Client: The target is an Rrf2 family transcriptional regulator from Chloroflexota. Its site combines a short loop with neighboring helices, and the binder is a nanobody, numbered sequentially along its chain.

Target: MSIFQINRRTDYALRILIELAVQADVCLPAREISQRTNVPKAFLHKIMVDLARAGLIQTQPGPGGGLLLSVSTNQINMQQILEAMEGPICLNVCLLRPHECPRDQICPGHDFWGRLQTTIVQQLRATTLADLAAEAVQLRQQPRRRDHIPYVIPGQDVVVNSLPLLRKGEA

Starting nanobody: QLQLVESGGGLVQAGGSLRLSCTASGSSYFMGWFRQGPGKEREFVAVIRVKRGDTYYVDSVKGRFTISRDNAKNTLYLQMNSLKSEDTAVYYCAASTTRSLEEFDYWGKGTRVTVSS

This is the structural model for those sequences.
Amino acid sequence: MSIFQINRRTDYALRILIELAVQADVCLPAREISQRTNVPKAFLHKIMVDLARAGLIQTQPGPGGGLLLSVSTNQINMQQILEAMEGPICLNVCLLRPHECPRDQICPGHDFWGRLQTTIVQQLRATTLADLAAEAVQLRQQPRRRDHIPYVIPGQDVVVNSLPLLRKGEA
Amino acid sequence: QLQLVESGGGLVQAGGSLRLSCTASGSSYFMGWFRQGPGKEREFVAVIRVKRGDTYYVDSVKGRFTISRDNAKNTLYLQMNSLKSEDTAVYYCAASTTRSLEEFDYWGKGTRVTVSS
Repeated sequence: MSIFQINRRTDYALRILIELAVQADVCLPAREISQRTNVPKAFLHKIMVDLARAGLIQTQPGPGGGLLLSVSTNQINMQQILEAMEGPICLNVCLLRPHECPRDQICPGHDFWGRLQTTIVQQLRATTLADLAAEAVQLRQQPRRRDHIPYVIPGQDVVVNSLPLLRKGEA
Repeated sequence: QLQLVESGGGLVQAGGSLRLSCTASGSSYFMGWFRQGPGKEREFVAVIRVKRGDTYYVDSVKGRFTISRDNAKNTLYLQMNSLKSEDTAVYYCAASTTRSLEEFDYWGKGTRVTVSS
């Protein structure tokens, strides 16, 4: 079990939103979205409900109906997308109810989680759907090299001479 | 049938500014600027969604370049500030009538921008 892993449904929602952002003001039928994104049709309805509830998309019934973005792609950020699918970002319950734990005022863990959460939220807010759509177009034309991995792969050791690569707090 | 005519290119010192213009003879869903530097492939710079006004930028120009459009004149602009030598390229105006940000079917002849250090 991984910590801080987004749901598969959240990844699917991101694909749907990017595809809507790439298309000009056109209502895309559910069938076409499923084909373009490789999102299974079985997931699509529930994702649409969550995105519509969050105000990110509209749905139109009937012939010529489908999905449409509700707001400008410049006004949709990654925090909104994640929270539409996952609920509020909260790294520790003590951040949700900051005065319930009697140790909050003397707990360095509380402060650490608060700083980390702020950093995560700030990065999510800084990335808009417009940014992702622009990047998607570039990648569809010139895909990343398979050996380009600019992030730490969880649980994979690197070749070291004396010490394994350590995560924070590992003994 | 859609004709796109660029203007505003030239020579400018690093840190300077230029404003490119593109007049269009008809309607489109997206309009944008692409560029091709020496020995490089043509790359996306900035695009505007004509109806809603959404703007899209490549990372390397965000905060420095601004795309805008005058609806009455059917004219697209690219305000380029804080120019760098890496911005040297032929800049092309493009339009999409295909309803996709991925497919631009009409292109201008380009206008050259040279940034000297």

Consultant: All structures and binding outcomes here are computed, and none has been checked by experiment. Each variant alters the running best nanobody, initially this one.

Client: What comes of F to Y at position 30 with R to N at position 49?

Consultant: The variant is expected to be a comparable binder, so the starting design stays. Y30 adds hydrogen bonds to the target's backbone at V22 through A24, but N49 gives up arginine's hydrogen bonds and its salt bridge to target D25. Gain and loss may cancel.

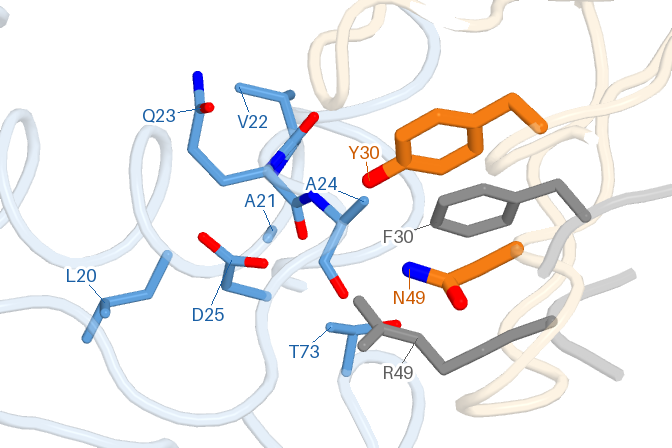
F to Y at position 30 and R to N at position 49 near target L20 through D25, with old side chains gray, new ones orange and target residues blue. The close-ups each come from a single predicted structure, whose polar contacts are dashed; the text counts only contacts that most of the models share.

Client: And D to H at position 54 with L to M at position 101?

Consultant: Predicted binding is about the same, and neither is kept. H54 loses hydrogen bonds to target S72 and T73. M101 preserves leucine's contacts with target V22 and V137 and also reaches A133, perhaps compensating.

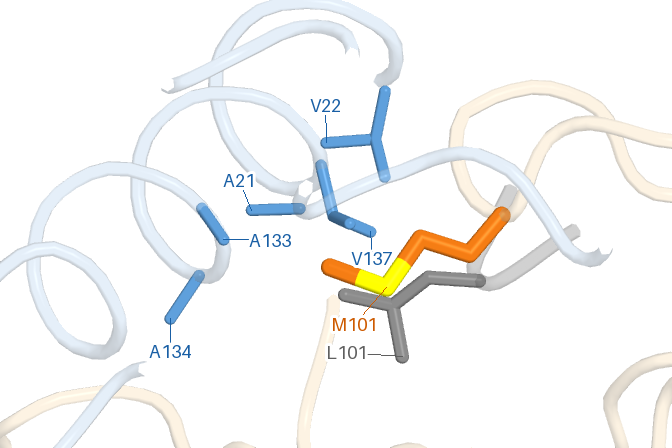
L to M at position 101 beside target V22, A133 and V137.

Client: How about R to K at position 99 and F to M at position 104?

Consultant: This is expected to be a stronger binder and becomes the running best. K99 retains the backbone hydrogen bond to target A24 and now also rests against it. Neither residue at binder position 104 makes steady contact, so these small differences explain little of the gain.

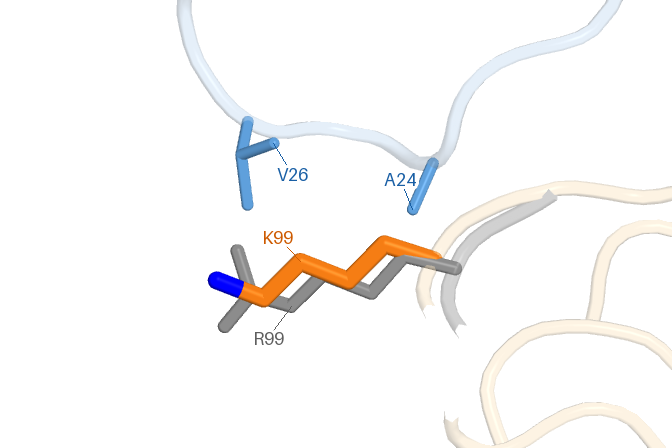
R to K at position 99 beside target A24 and V26.

Client: What about D to T at position 54 with K to V at position 99?

Consultant: A far weaker binder is expected, with no reliable docking arrangement. D54 hydrogen-bonds to target S72 and T73, and K99 to target A24. Both replacements branch close to the backbone and might disturb those bonds, but their effects cannot be separated.

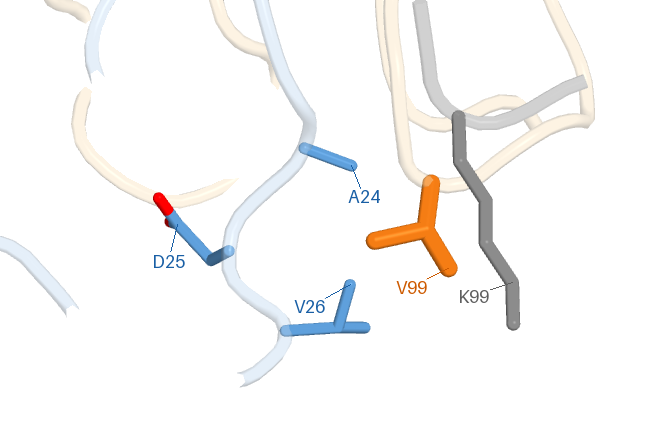
K to V at position 99, overlaid on the earlier pose near target A24, D25 and V26.

Client: And D to Q at position 54 with E to L at position 102?

Consultant: The pair is expected to give a stronger binder, and both carry forward. Q54 keeps a hydrogen bond to target T73. L102 trades a salt bridge with target R140 for wider packing across V22, A136, V137 and R140. Covering that largely nonpolar patch may help, though either substitution could be responsible.

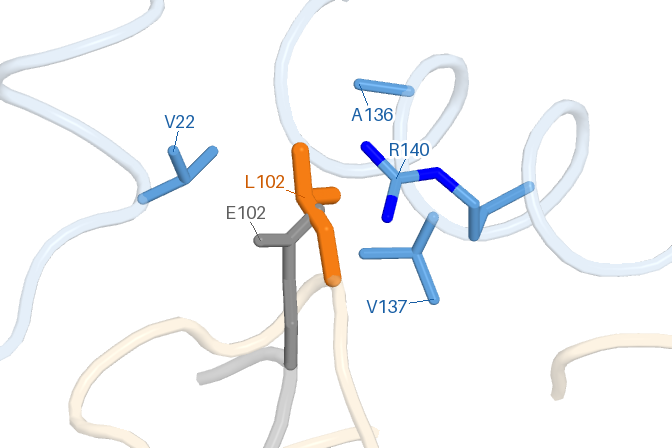
E to L at position 102 among target V22, A136, V137 and R140.

Client: What follows from Y to F at position 29 and L to P at position 102?

Consultant: That variant is expected to be a much weaker binder. F29 still lies against target A24, but P102 retains only target V137 from leucine's patch. Proline also constrains the backbone, which may distort the binding loop.

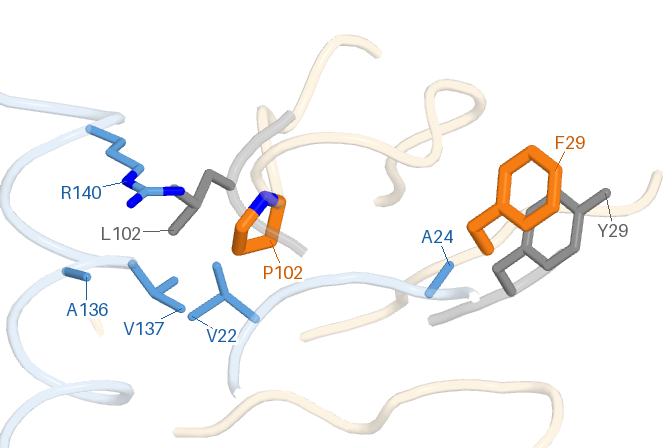
L to P at position 102 and Y to F at position 29 near target V22, A24, V137 and R140.

Client: How does Y to E at position 56 fare with L to N at position 102?

Consultant: Expected binding is far weaker, and the nanobody has no dependable placement. Y56 hydrogen-bonds to the backbone of target A21 and covers T73, A130, A133 and A134. Smaller polar side chains probably suit neither that alanine-rich surface nor the patch under binder L102.

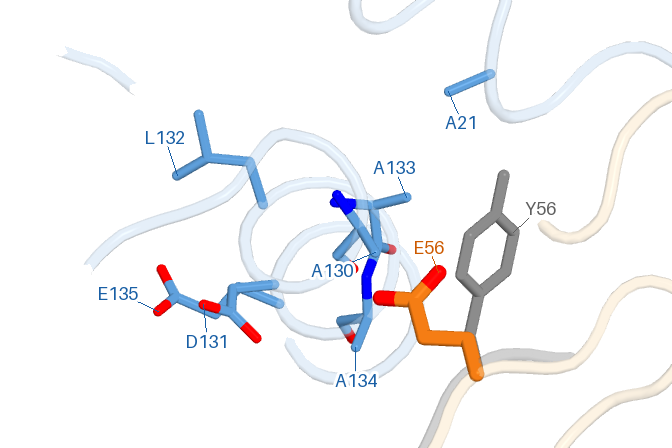
Y to E at position 56, overlaid on the earlier pose near target A21, A130, A133 and A134.

Client: What about R to K at position 49 with L to E at position 102?

Consultant: A stronger binder is expected, making this the running best. K49 hydrogen-bonds to the target backbone at A21 and Q23, where arginine reaches Q23 and A24. The restored E102 gives up leucine's packing but forms a salt bridge with target R36, while binder S100 gains hydrogen bonds to target Q23 and R36. This polar network may outweigh the lost packing, suggesting that the preference at position 102 depends on its surroundings.

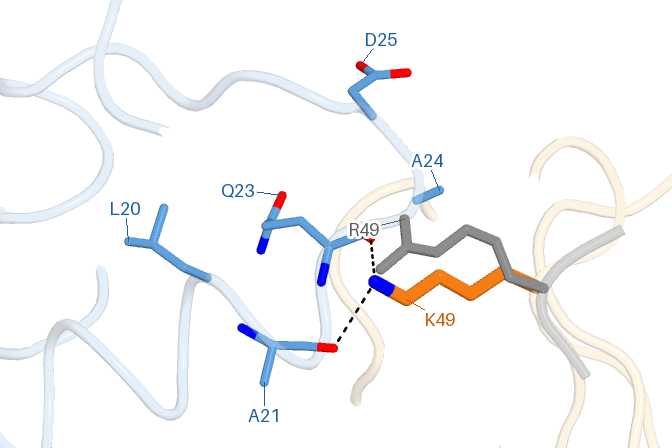
R to K at position 49 beside target A21, Q23 and A24.

Client: And K to T at position 99 with M to Y at position 104?

Consultant: It is expected to be a far weaker binder. T99 keeps the backbone bond to target A24 and adds a hydrogen bond to R36, but loses lysine's salt bridge with D25. Y104 only grazes target Q141, without M104's backbone hydrogen bond. Either loss could matter.

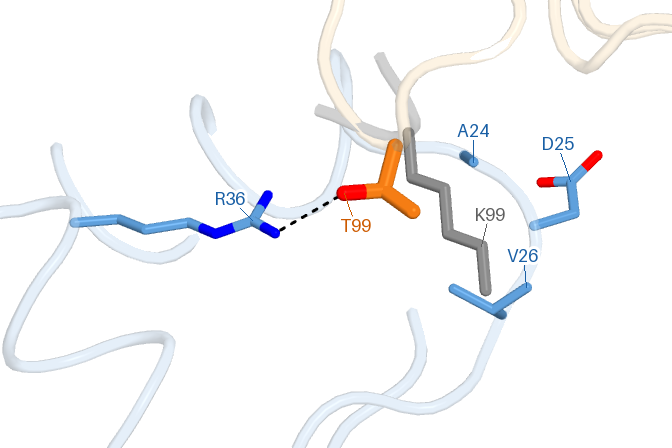
K to T at position 99 near target A24, D25 and R36.

Client: What happens with Y to R at position 29 and L to Q at position 101?

Consultant: The prediction is a much weaker binder, without a trustworthy model of the complex. Y29 ordinarily touches target A24, while L101 contacts target V137 and hydrogen-bonds through its backbone to V22 and R140. Polar replacements may fit poorly against alanine and valine.

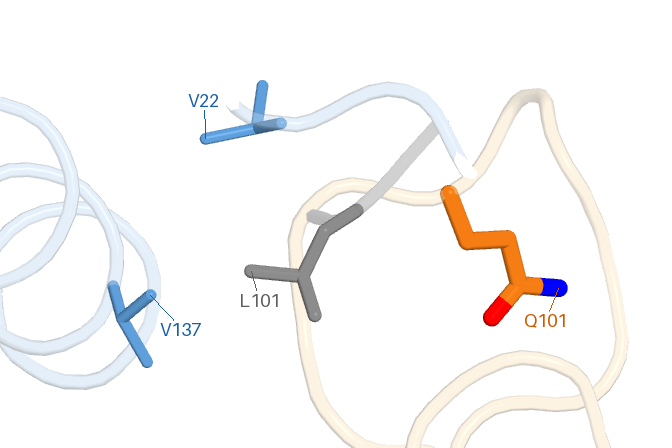
L to Q at position 101, overlaid on the earlier pose beside target V22 and V137.

Client: How about F to R at position 30 with E to L at position 102?

Consultant: This variant is expected to be a far weaker binder, and its placement is uncertain. It removes the ring covering target V22, Q23 and A24, and the charge pairing with target R36. Since L102 is tolerated in an earlier running best, R30 seems the likelier cause.

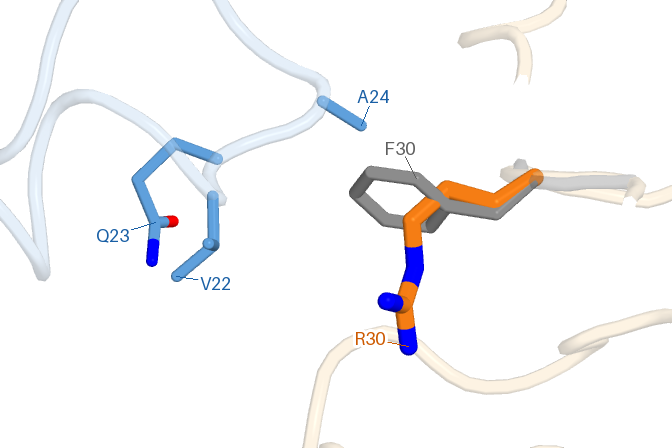
F to R at position 30, overlaid on the earlier pose near target V22, Q23 and A24.

Client: And Y to V at position 56 with L to H at position 101?

Consultant: A much weaker binder is expected, with no convincing bound arrangement. Valine lacks tyrosine's reach across the target's alanines and its hydroxyl for bonding to target A21. Histidine may also be too polar to replace leucine against target V137.

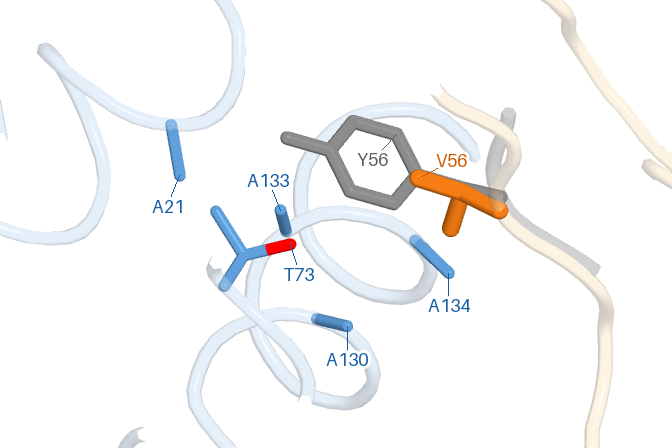
Y to V at position 56 near target A21, T73, A130, A133 and A134.

Client: What does K to R at position 99 do alongside S to R at position 100?

Consultant: Together they are expected to make a far weaker binder. R99 preserves lysine's contacts. R100, however, loses serine's hydrogen bonds and puts positive charge beside target R36, whose salt bridge to binder E102 disappears. Repulsion is a plausible explanation.

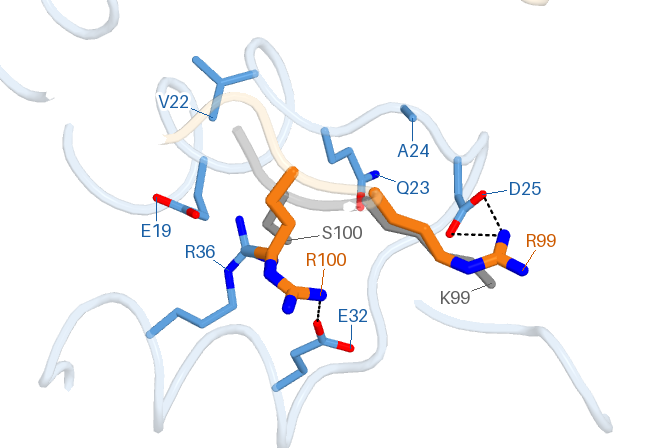
S to R at position 100 and K to R at position 99 near target Q23, D25 and R36.

Client: What about Y to F at position 29 with E to W at position 102?

Consultant: Binding is expected to be much weaker. F29 maintains contact with target A24, while W102 lies against target V22 and R140 instead of pairing with R36. Binder S100 also loses its hydrogen bond to R36, so added bulk apparently cannot replace that network. The missing hydroxyl at position 29 could also contribute.

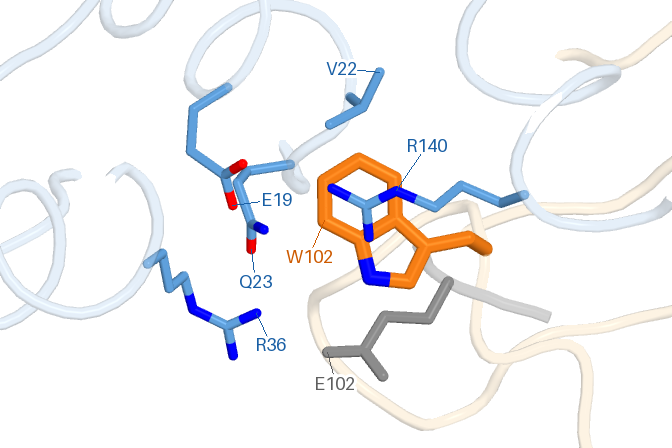
E to W at position 102 near target V22, R36 and R140.

Client: And F to V at position 30 with K to E at position 49?

Consultant: The expectation is a far weaker binder. V30 only brushes target A24, E49 loses lysine's hydrogen bonds to target A21 and Q23, and the nanobody shifts. Valine is probably too short, and a carboxylate cannot donate hydrogen bonds to backbone carbonyls.

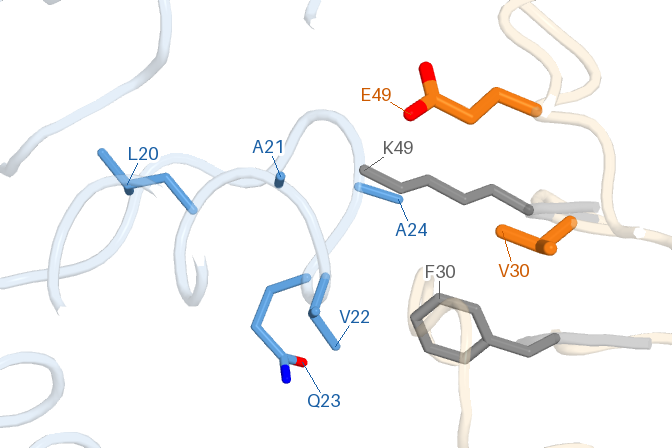
K to E at position 49 and F to V at position 30 beside target L20 through A24.

Client: How does F to E at position 30 fare with V to Y at position 47?

Consultant: It is expected to be a much weaker binder, with no reliably modeled complex. Glutamate replaces the ring over target V22 through A24 with a charge that may be costly to bury. V47 scarcely reaches target V137, and tyrosine might crowd that space.

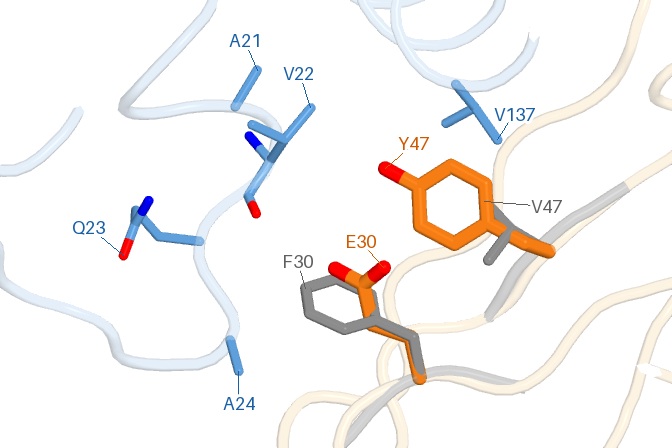
F to E at position 30 and V to Y at position 47, overlaid on the earlier pose near target V22, A24 and V137.

Client: Which design comes out best overall?

Consultant: The one carrying R to K at position 49, D to Q at position 54, R to K at position 99 and F to M at position 104, with E102 restored. It is expected to be a far stronger binder than the start, and its interface is predicted with confidence.

Final nanobody: QLQLVESGGGLVQAGGSLRLSCTASGSSYFMGWFRQGPGKEREFVAVIKVKRGQTYYVDSVKGRFTISRDNAKNTLYLQMNSLKSEDTAVYYCAASTTKSLEEMDYWGKGTRVTVSS

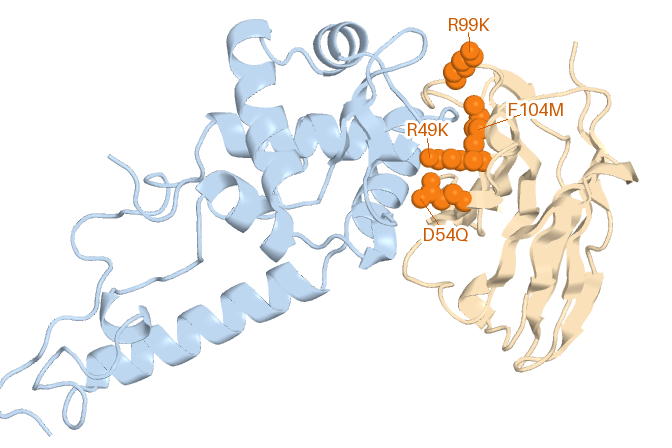
The final complex, with the target pale blue, the binder pale orange and side chains differing from the start as orange spheres.

Client: So what does this target want from a binder?

Consultant: The predictions favor a close hold on target A21 through D25: an aromatic ring at binder position 30, a long hydrogen-bond donor such as K49, and backbone bonds from positions 99 and 101, with K99 also pairing with target D25. Against the target helix spanning A130 to V137, they favor Y56 and leucine or methionine at 101. Near target R36, they favor small, polar S100 and acidic E102, at least alongside K49.

They disfavor charge or a short side chain at binder position 30, an acid at 49, losing the ring at 56, valine or threonine at 99, arginine at 100, polar residues at 101, and proline or tryptophan at 102. Because the substitutions come in pairs, each single-position preference remains an inference.